# Designing a minibinder against RimM

Our target was RimM, a ribosome maturation factor from Enterobacterales. The site lay near the C-terminal end of the sequence used, where strands and loops present a hydrophobic patch bordered by charged and polar side chains.

Target sequence: MSCKKNIMNELVIGKIGTAYGIHGWIKMFSFTEKIENIFNYKPWFIQCSQNRKRKCLELEKWKYHNDSIIIKCKDINNRNAALKLTNCKITIDSNQLDILQNGNYYWKDLIGCNVVNLQHYKMGKVVDLIETGSNDVLVVQANEKDAFNVKKRLIPFIEPNVIKTVDIKHIMITVDWHPSF

We began with this helical minibinder of 64 residues: MSERQREIRKAAVRIVLYAKENRMSDDAIVFFLSYQSKEVLEFVLEFIDGDELRKRVRELIREK

In silico complex, binder last:
Amino acid sequence: MSCKKNIMNELVIGKIGTAYGIHGWIKMFSFTEKIENIFNYKPWFIQCSQNRKRKCLELEKWKYHNDSIIIKCKDINNRNAALKLTNCKITIDSNQLDILQNGNYYWKDLIGCNVVNLQHYKMGKVVDLIETGSNDVLVVQANEKDAFNVKKRLIPFIEPNVIKTVDIKHIMITVDWHPSF
Amino acid sequence: MSERQREIRKAAVRIVLYAKENRMSDDAIVFFLSYQSKEVLEFVLEFIDGDELRKRVRELIREK
């Protein structure tokens, strides 16, 4: 006699609106209490039909446009592809609720992380955060012999636009940020 | 002013003070600020000097 374990539950955290433009941007509605919290959850899945396997949706960029959020996702590069996603639900696995949010506890985990950019330049070490009411800002103390003669860098904590990976275990944050800024 | 607005204003002051301490160029300041919310930018405008920088920050606010 065998019993199957309960399958991990999916949680709906947002919905795809309509295509925006011709290059694959799409409008998105966040169901999270703070709209931008949706971007803290990874990976996202798309559920458009009960008869289809859910599909992973890889977010590349997002921005505000007027009072809306628009997103650019991997492999969604034209209006026809974007239109196929209209009204699809964005879901996550329930185990993602264990992911730490920005705050005092998460803040303590970020302090002391080494910061490198996508070109492997050592940006410095996180020494502080500034809470802005939306996205936080990393204050990064540059190395003593910084090639750009910068003492501190202000790097927006915006996933995935600026912050590419956060590896607390290895004390490293990878960013898409130019060292001269 | 609400408590939330007071905290946003404090964040804006810290941003401006860090930018001044590091002698960030106007281009670097504007690039960084382009990632910030309209509310943060409105408070930043209260604390920055220079007609050209203020003009560029107002343009960012208009774009939000």

The structures and the changes in binding were all predicted by computation, and none was measured.

In the starting model, binder helix 1 placed A11 against the target's T132, R14 and Y18 beside D128 and I130, and N22 against K152. Helix 2 laid A28, F31, F32 and Y35 over the hydrophobic patch, including target residues L154, P156, W177 and F181. A script chose the substitutions, which always refer to binder residues. Each variant was built from, and compared with, the best design up to that point, called the reference.

## 1. N22Q/F32Y

N22Q/F32Y likely disfavored complex formation, and by a wide margin. In helix 1, N22 had hydrogen-bonded to the backbone of the target's K152, while F32 in helix 2 had rested on V137, L154 and P156. The variant could not be placed reliably on the target. A longer amide may have fitted poorly, or a hydroxyl may have been costly among nonpolar groups, but the two effects could not be separated. We kept the starting design.

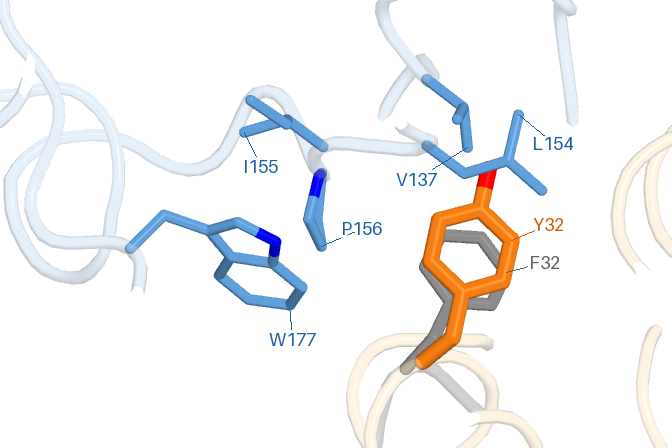
F32Y laid onto the earlier design's pose near target V137, L154 and P156, with the old side chain gray, the new one orange and target residues blue. In every panel, a dashed line is a polar contact in that particular model; only those that persist from model to model count as bonds in the text.

## 2. V40T

What we modeled next was V40T, and it appeared to impair binding. Both side chains, in helix 3, only grazed the target's T132, so the contacts did not explain the loss. Threonine replaces a methyl group with a hydroxyl, and this position may have preferred a nonpolar side chain. The reference stood.

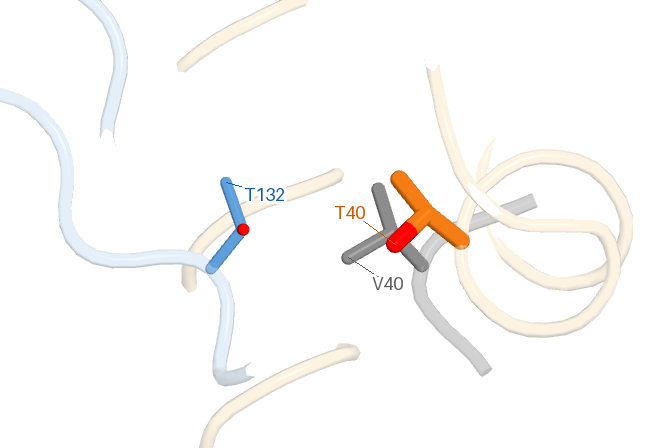
V40T beside target T132.

## 3. A28S/Y35K

With A28S/Y35K, predicted target engagement fell far below that of the reference. In helix 2, A28 had touched the target's F181, and Y35 had covered P156, I158, V162 and W177. The variant yielded no trustworthy binding pose and was dropped. Replacing an aromatic ring with a charge on this hydrophobic surface was a plausible cause, although the serine could also have contributed.

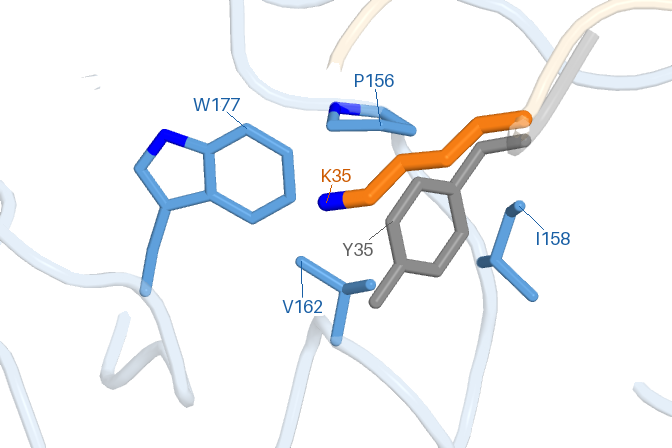
Y35K laid onto the earlier design's pose among target P156, I158, V162 and W177.

## 4. R23E

R23E likely favored complex formation. Neither side chain at this loop position held a persistent contact with the target, and the binder's N22 even lost its hydrogen bond to the K152 backbone. The gain may instead have been electrostatic, since a positive charge became negative in the neighborhood of the target's K151 and K152. This variant became the reference.

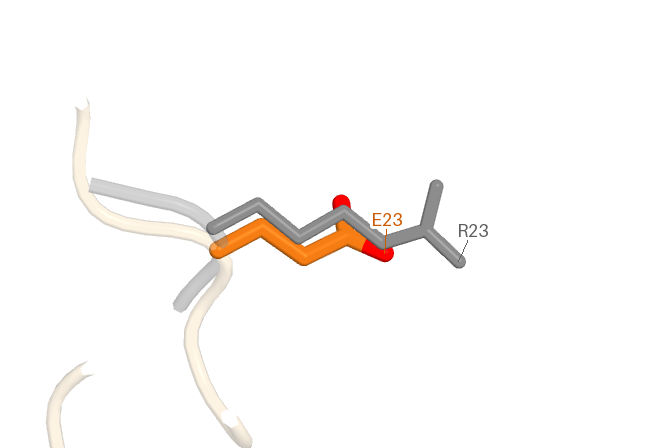
R23E, with no target residue close enough to be drawn.

## 5. F31Y/V40L

Here we modeled F31Y/V40L, which appeared to enhance binding. In helix 2, Y31 lay against the target's W177 and F181, just as phenylalanine had. In helix 3, L40 settled against T132, which valine had only brushed. The longer nonpolar reach offered an attractive explanation, but neither substitution was tested alone. Both were carried forward.

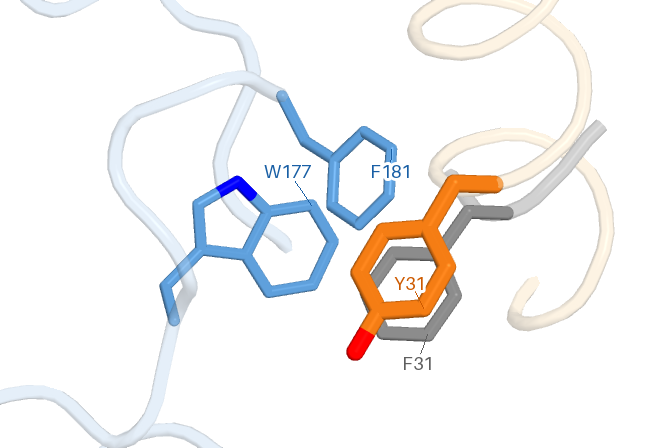
F31Y beside target W177 and F181.

## 6. E23K/Q36K

For E23K/Q36K, computed engagement was sharply reduced relative to the reference. By now the reference model showed E23 in a salt bridge with the target's K151. K23 lost that pairing, and the binder's N22 also lost touch with K151. In the loop after helix 2, Q36 had skimmed T132, N135, V137 and P156, whereas K36 hydrogen-bonded to the side chain and backbone of N135.

Those new bonds did not rescue the variant, and we set it aside. The result fitted a preference for negative charge at position 23, though K36 may have shared the blame.

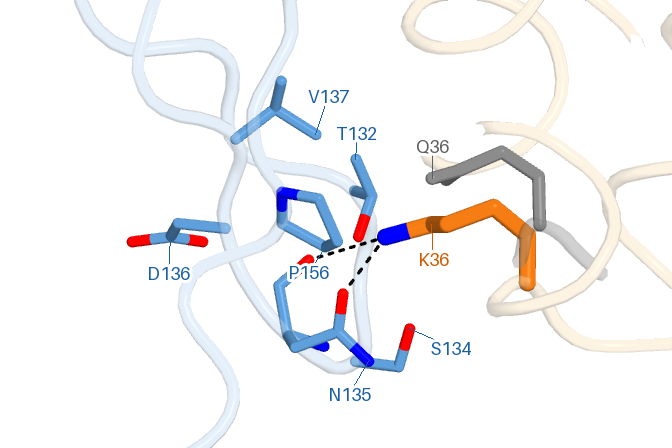
Q36K near target T132, N135, V137 and P156.

## 7. N22A

N22A likely made complex formation more favorable. Asparagine, at the end of helix 1, had leaned on the target's K151 and K152, while alanine touched only K152. Nearby, the binder's E21 gained a salt bridge with K152, and Y18 drew against D128. The smaller side chain may have let its neighbors fit better, and alanine also suits a helix. The new reference carried N22A/R23E/F31Y/V40L.

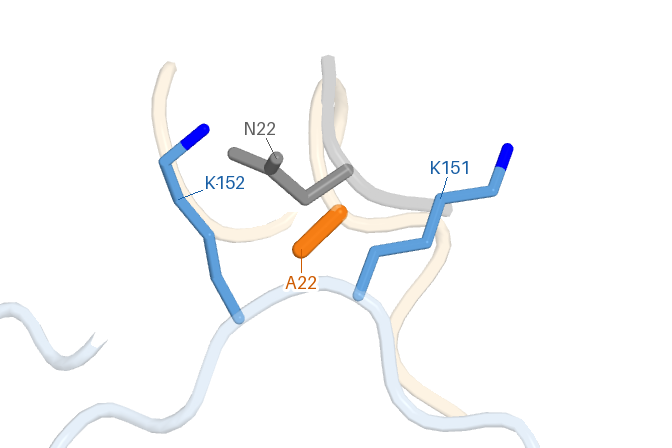
N22A beside target K151 and K152.

## 8. Y31V

The substitution modeled in this case was Y31V, and it appeared to leave binding essentially unaffected. Valine kept the contacts that tyrosine had made with the target's W177 and F181. An aromatic ring therefore seemed dispensable at this spot on helix 2, provided some nonpolar surface remained. With no clear gain, we retained Y31.

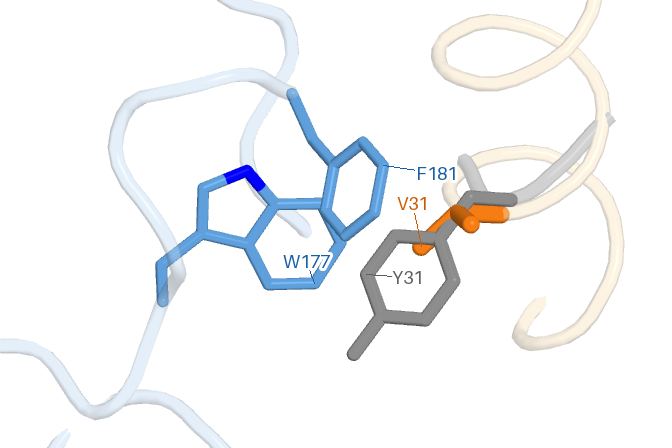
Y31V beside target W177 and F181.

## 9. R4K

With R4K, predicted engagement was comparable to that of the reference. Arginine and lysine both carried a positive charge near the start of helix 1, and both only glanced off the target's G133. A conservative change at the fringe of the interface apparently mattered little, and R4 stayed.

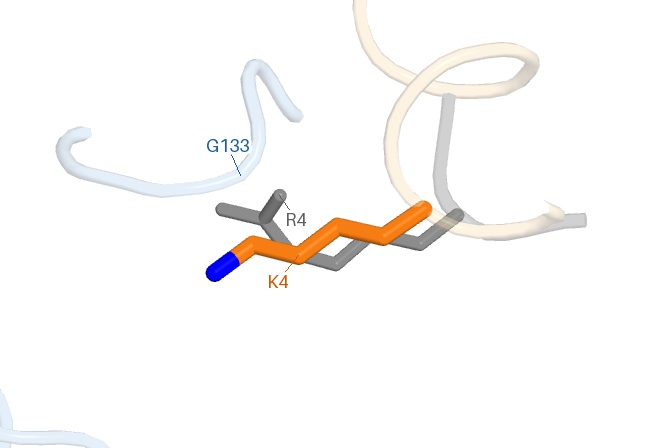
R4K near target G133.

## 10. Y18F

Y18F likely disfavored complex formation. From helix 1, Y18 had hydrogen-bonded to the target's D128 while nestling against D128, I130, V139 and K152. Phenylalanine lacks the hydroxyl for that bond. Its ring kept V139 and K152 but traded D128 and I130 for R153 and L154, and the binder's A22 lost contact with K152. The hydroxyl thus seemed to hold the ring in place, and we kept tyrosine.

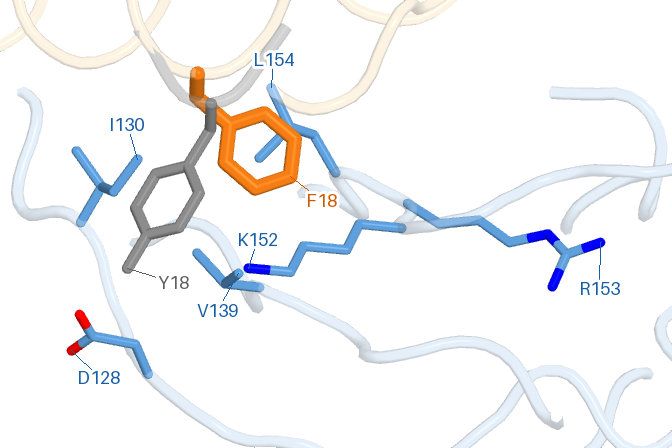
Y18F among target D128, I130, V139, K152, R153 and L154.

## 11. A22E

We then modeled A22E, and it appeared to impair binding severely. Glutamate kept alanine's contact with the target's K152 and added a salt bridge to it. However, the binder's E21 lost its own bridge to that lysine, and Y18 gave up its close packing with D128 while gaining L154. The new acid may simply have displaced its neighbor while crowding the end of helix 1, a reminder that a new salt bridge need not be a net gain. A22 remained.

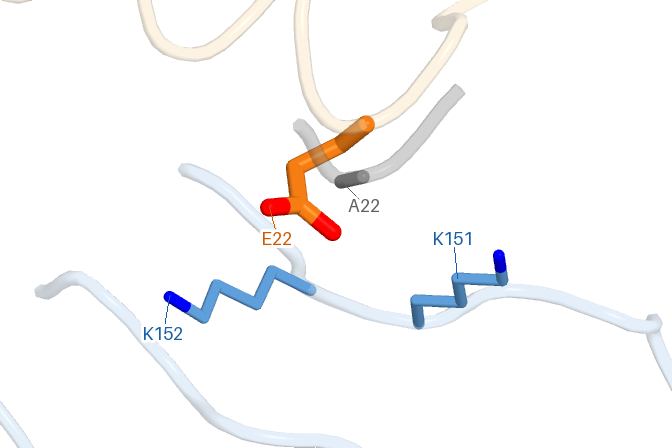
A22E beside target K151 and K152.

## 12. A11Y/A22I

For A11Y/A22I, computed engagement was reduced relative to the reference. Both substitutions added bulk to helix 1. Where A11 had touched only the target's T132, Y11 spread over E131, T132 and G133 and hydrogen-bonded to E131. I22 reached L154 as well as K152, and the binder's I15 met T132.

Meanwhile, Y18 lost its packing with D128 and K152, and the bridge from E21 to K152 disappeared. The extra bulk may have shifted the helix, though we could not assign this to either substitution. Both alanines stayed.

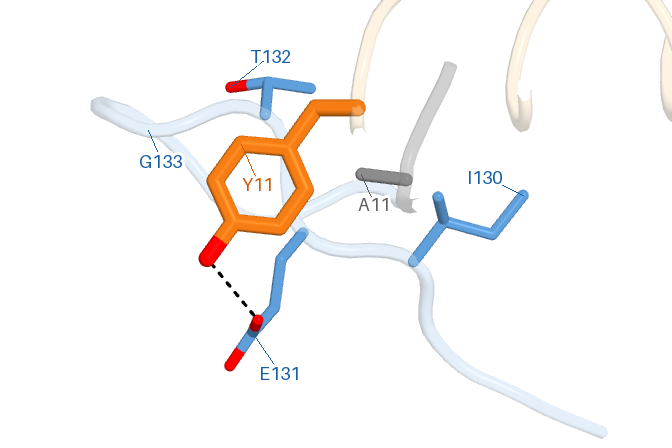
A11Y near target I130, E131, T132 and G133.

## 13. F32I

F32I likely worked against complex formation. The phenylalanine in helix 2 had spanned the target's V137, L154 and P156, whereas isoleucine kept only L154 and picked up W177. The binder's Y35 lost V162 but gained a backbone hydrogen bond to N135, while I15 reached I130 and Y18 reached L154. These adjustments apparently could not replace a broad, flat ring, suggesting that shape mattered as well as hydrophobicity. We retained F32.

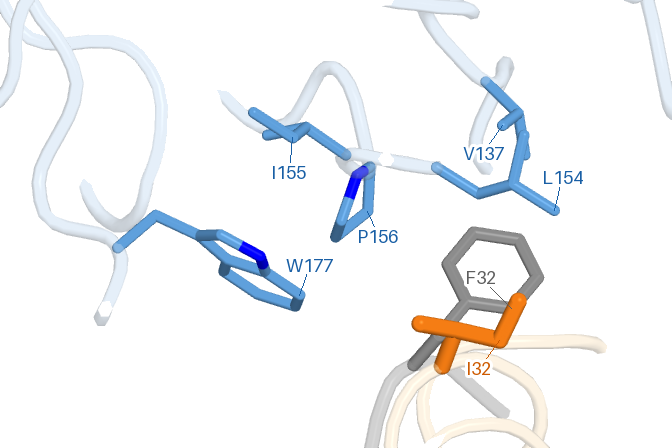
F32I among target V137, L154, P156 and W177.

## 14. A22G/Q36H

The pair modeled here was A22G/Q36H, and it appeared to leave binding about the same. G22 exchanged alanine's contact with the target's K152 for a hydrogen bond between its own backbone and that of K151, and the binder's E23 moved against K151. Q36, which hydrogen-bonded to N135 in the current reference, gave way to a histidine resting on N135, V137 and P156. Y35 also gained a backbone hydrogen bond to N135. Either both substitutions were tolerated or their effects cancelled, and neither was adopted.

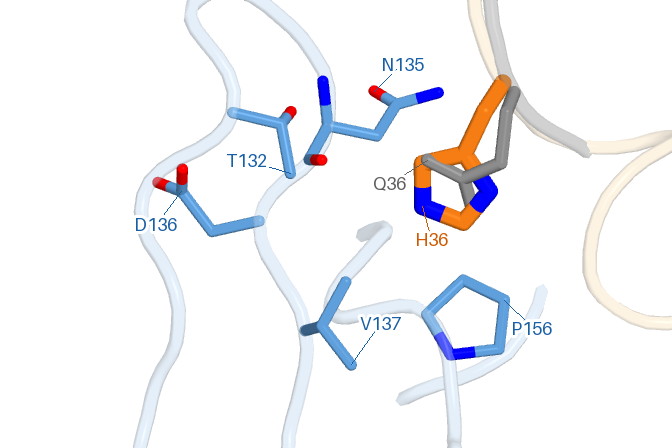
Q36H near target N135, V137 and P156.

## 15. Q36L

With Q36L, predicted engagement remained close to that of the reference. Leucine gave up the hydrogen bond from this loop to the target's N135 and made only light contact with V137 and P156. That bond seemed to be worth little, perhaps because water could satisfy the same groups. Q36 was kept.

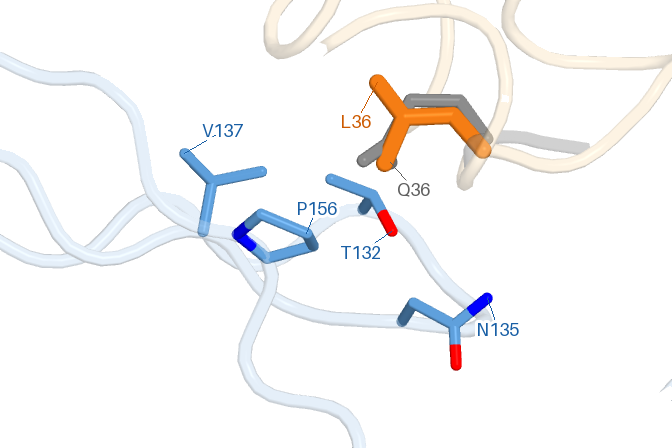
Q36L near target N135, V137 and P156.

## 16. R4S

R4S likely left complex formation largely unaffected. Serine removed both the charge and the faint contact that arginine had made with the target's G133. Together with R4K, this suggested that the position contributed little to the interface. The reference was unchanged.

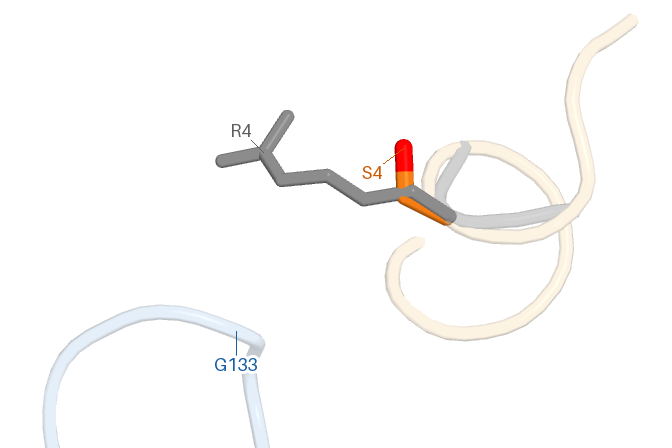
R4S near target G133.

## The resulting design and what RimM wants

The best design was variant 7, carrying N22A/R23E/F31Y/V40L. It had a confidently modeled interface and was predicted to bind far better than the starting design.

Final sequence: MSERQREIRKAAVRIVLYAKEAEMSDDAIVYFLSYQSKELLEFVLEFIDGDELRKRVRELIREK

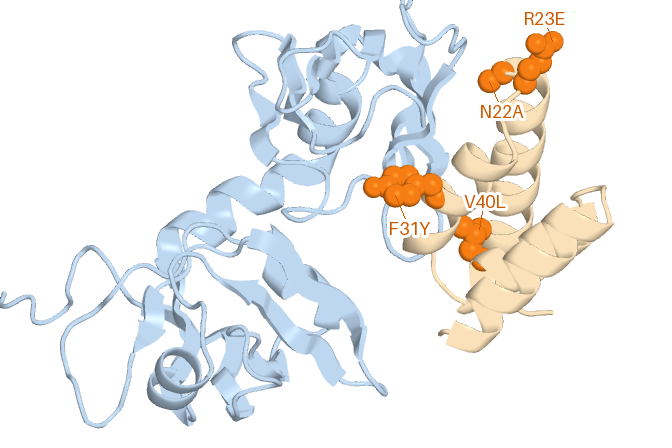
The whole final complex, with the target pale blue, the binder pale orange and the side chains that differ from the start shown as orange spheres.

The predictions favored a hydrophobic core with well-placed polar groups along its edge. On binder helix 2, that meant F32 over the target's V137, L154 and P156, and probably an aromatic residue at 35 over P156, I158, V162 and W177. On helix 1, it meant tyrosine at 18, with its hydroxyl directed at D128. The binder's R14 also paired with D128, though it was never varied.

Near the target's lysines, the models favored a small residue at 22, flanked by E21 pairing with K152 and E23 with K151. Position 40 seemed to want a nonpolar side chain reaching T132. Positions 4, 31 and 36 were more forgiving.

The predictions argued against removing the hydroxyl at 18, trading the ring at 32 for isoleucine, or placing glutamate at 22 or threonine at 40. On the weaker evidence of paired substitutions, they also discouraged added bulk at 11 and 22, lysine at 23 and 36, and added polarity or charge at 28, 32 and 35, where helix 2 met the hydrophobic patch.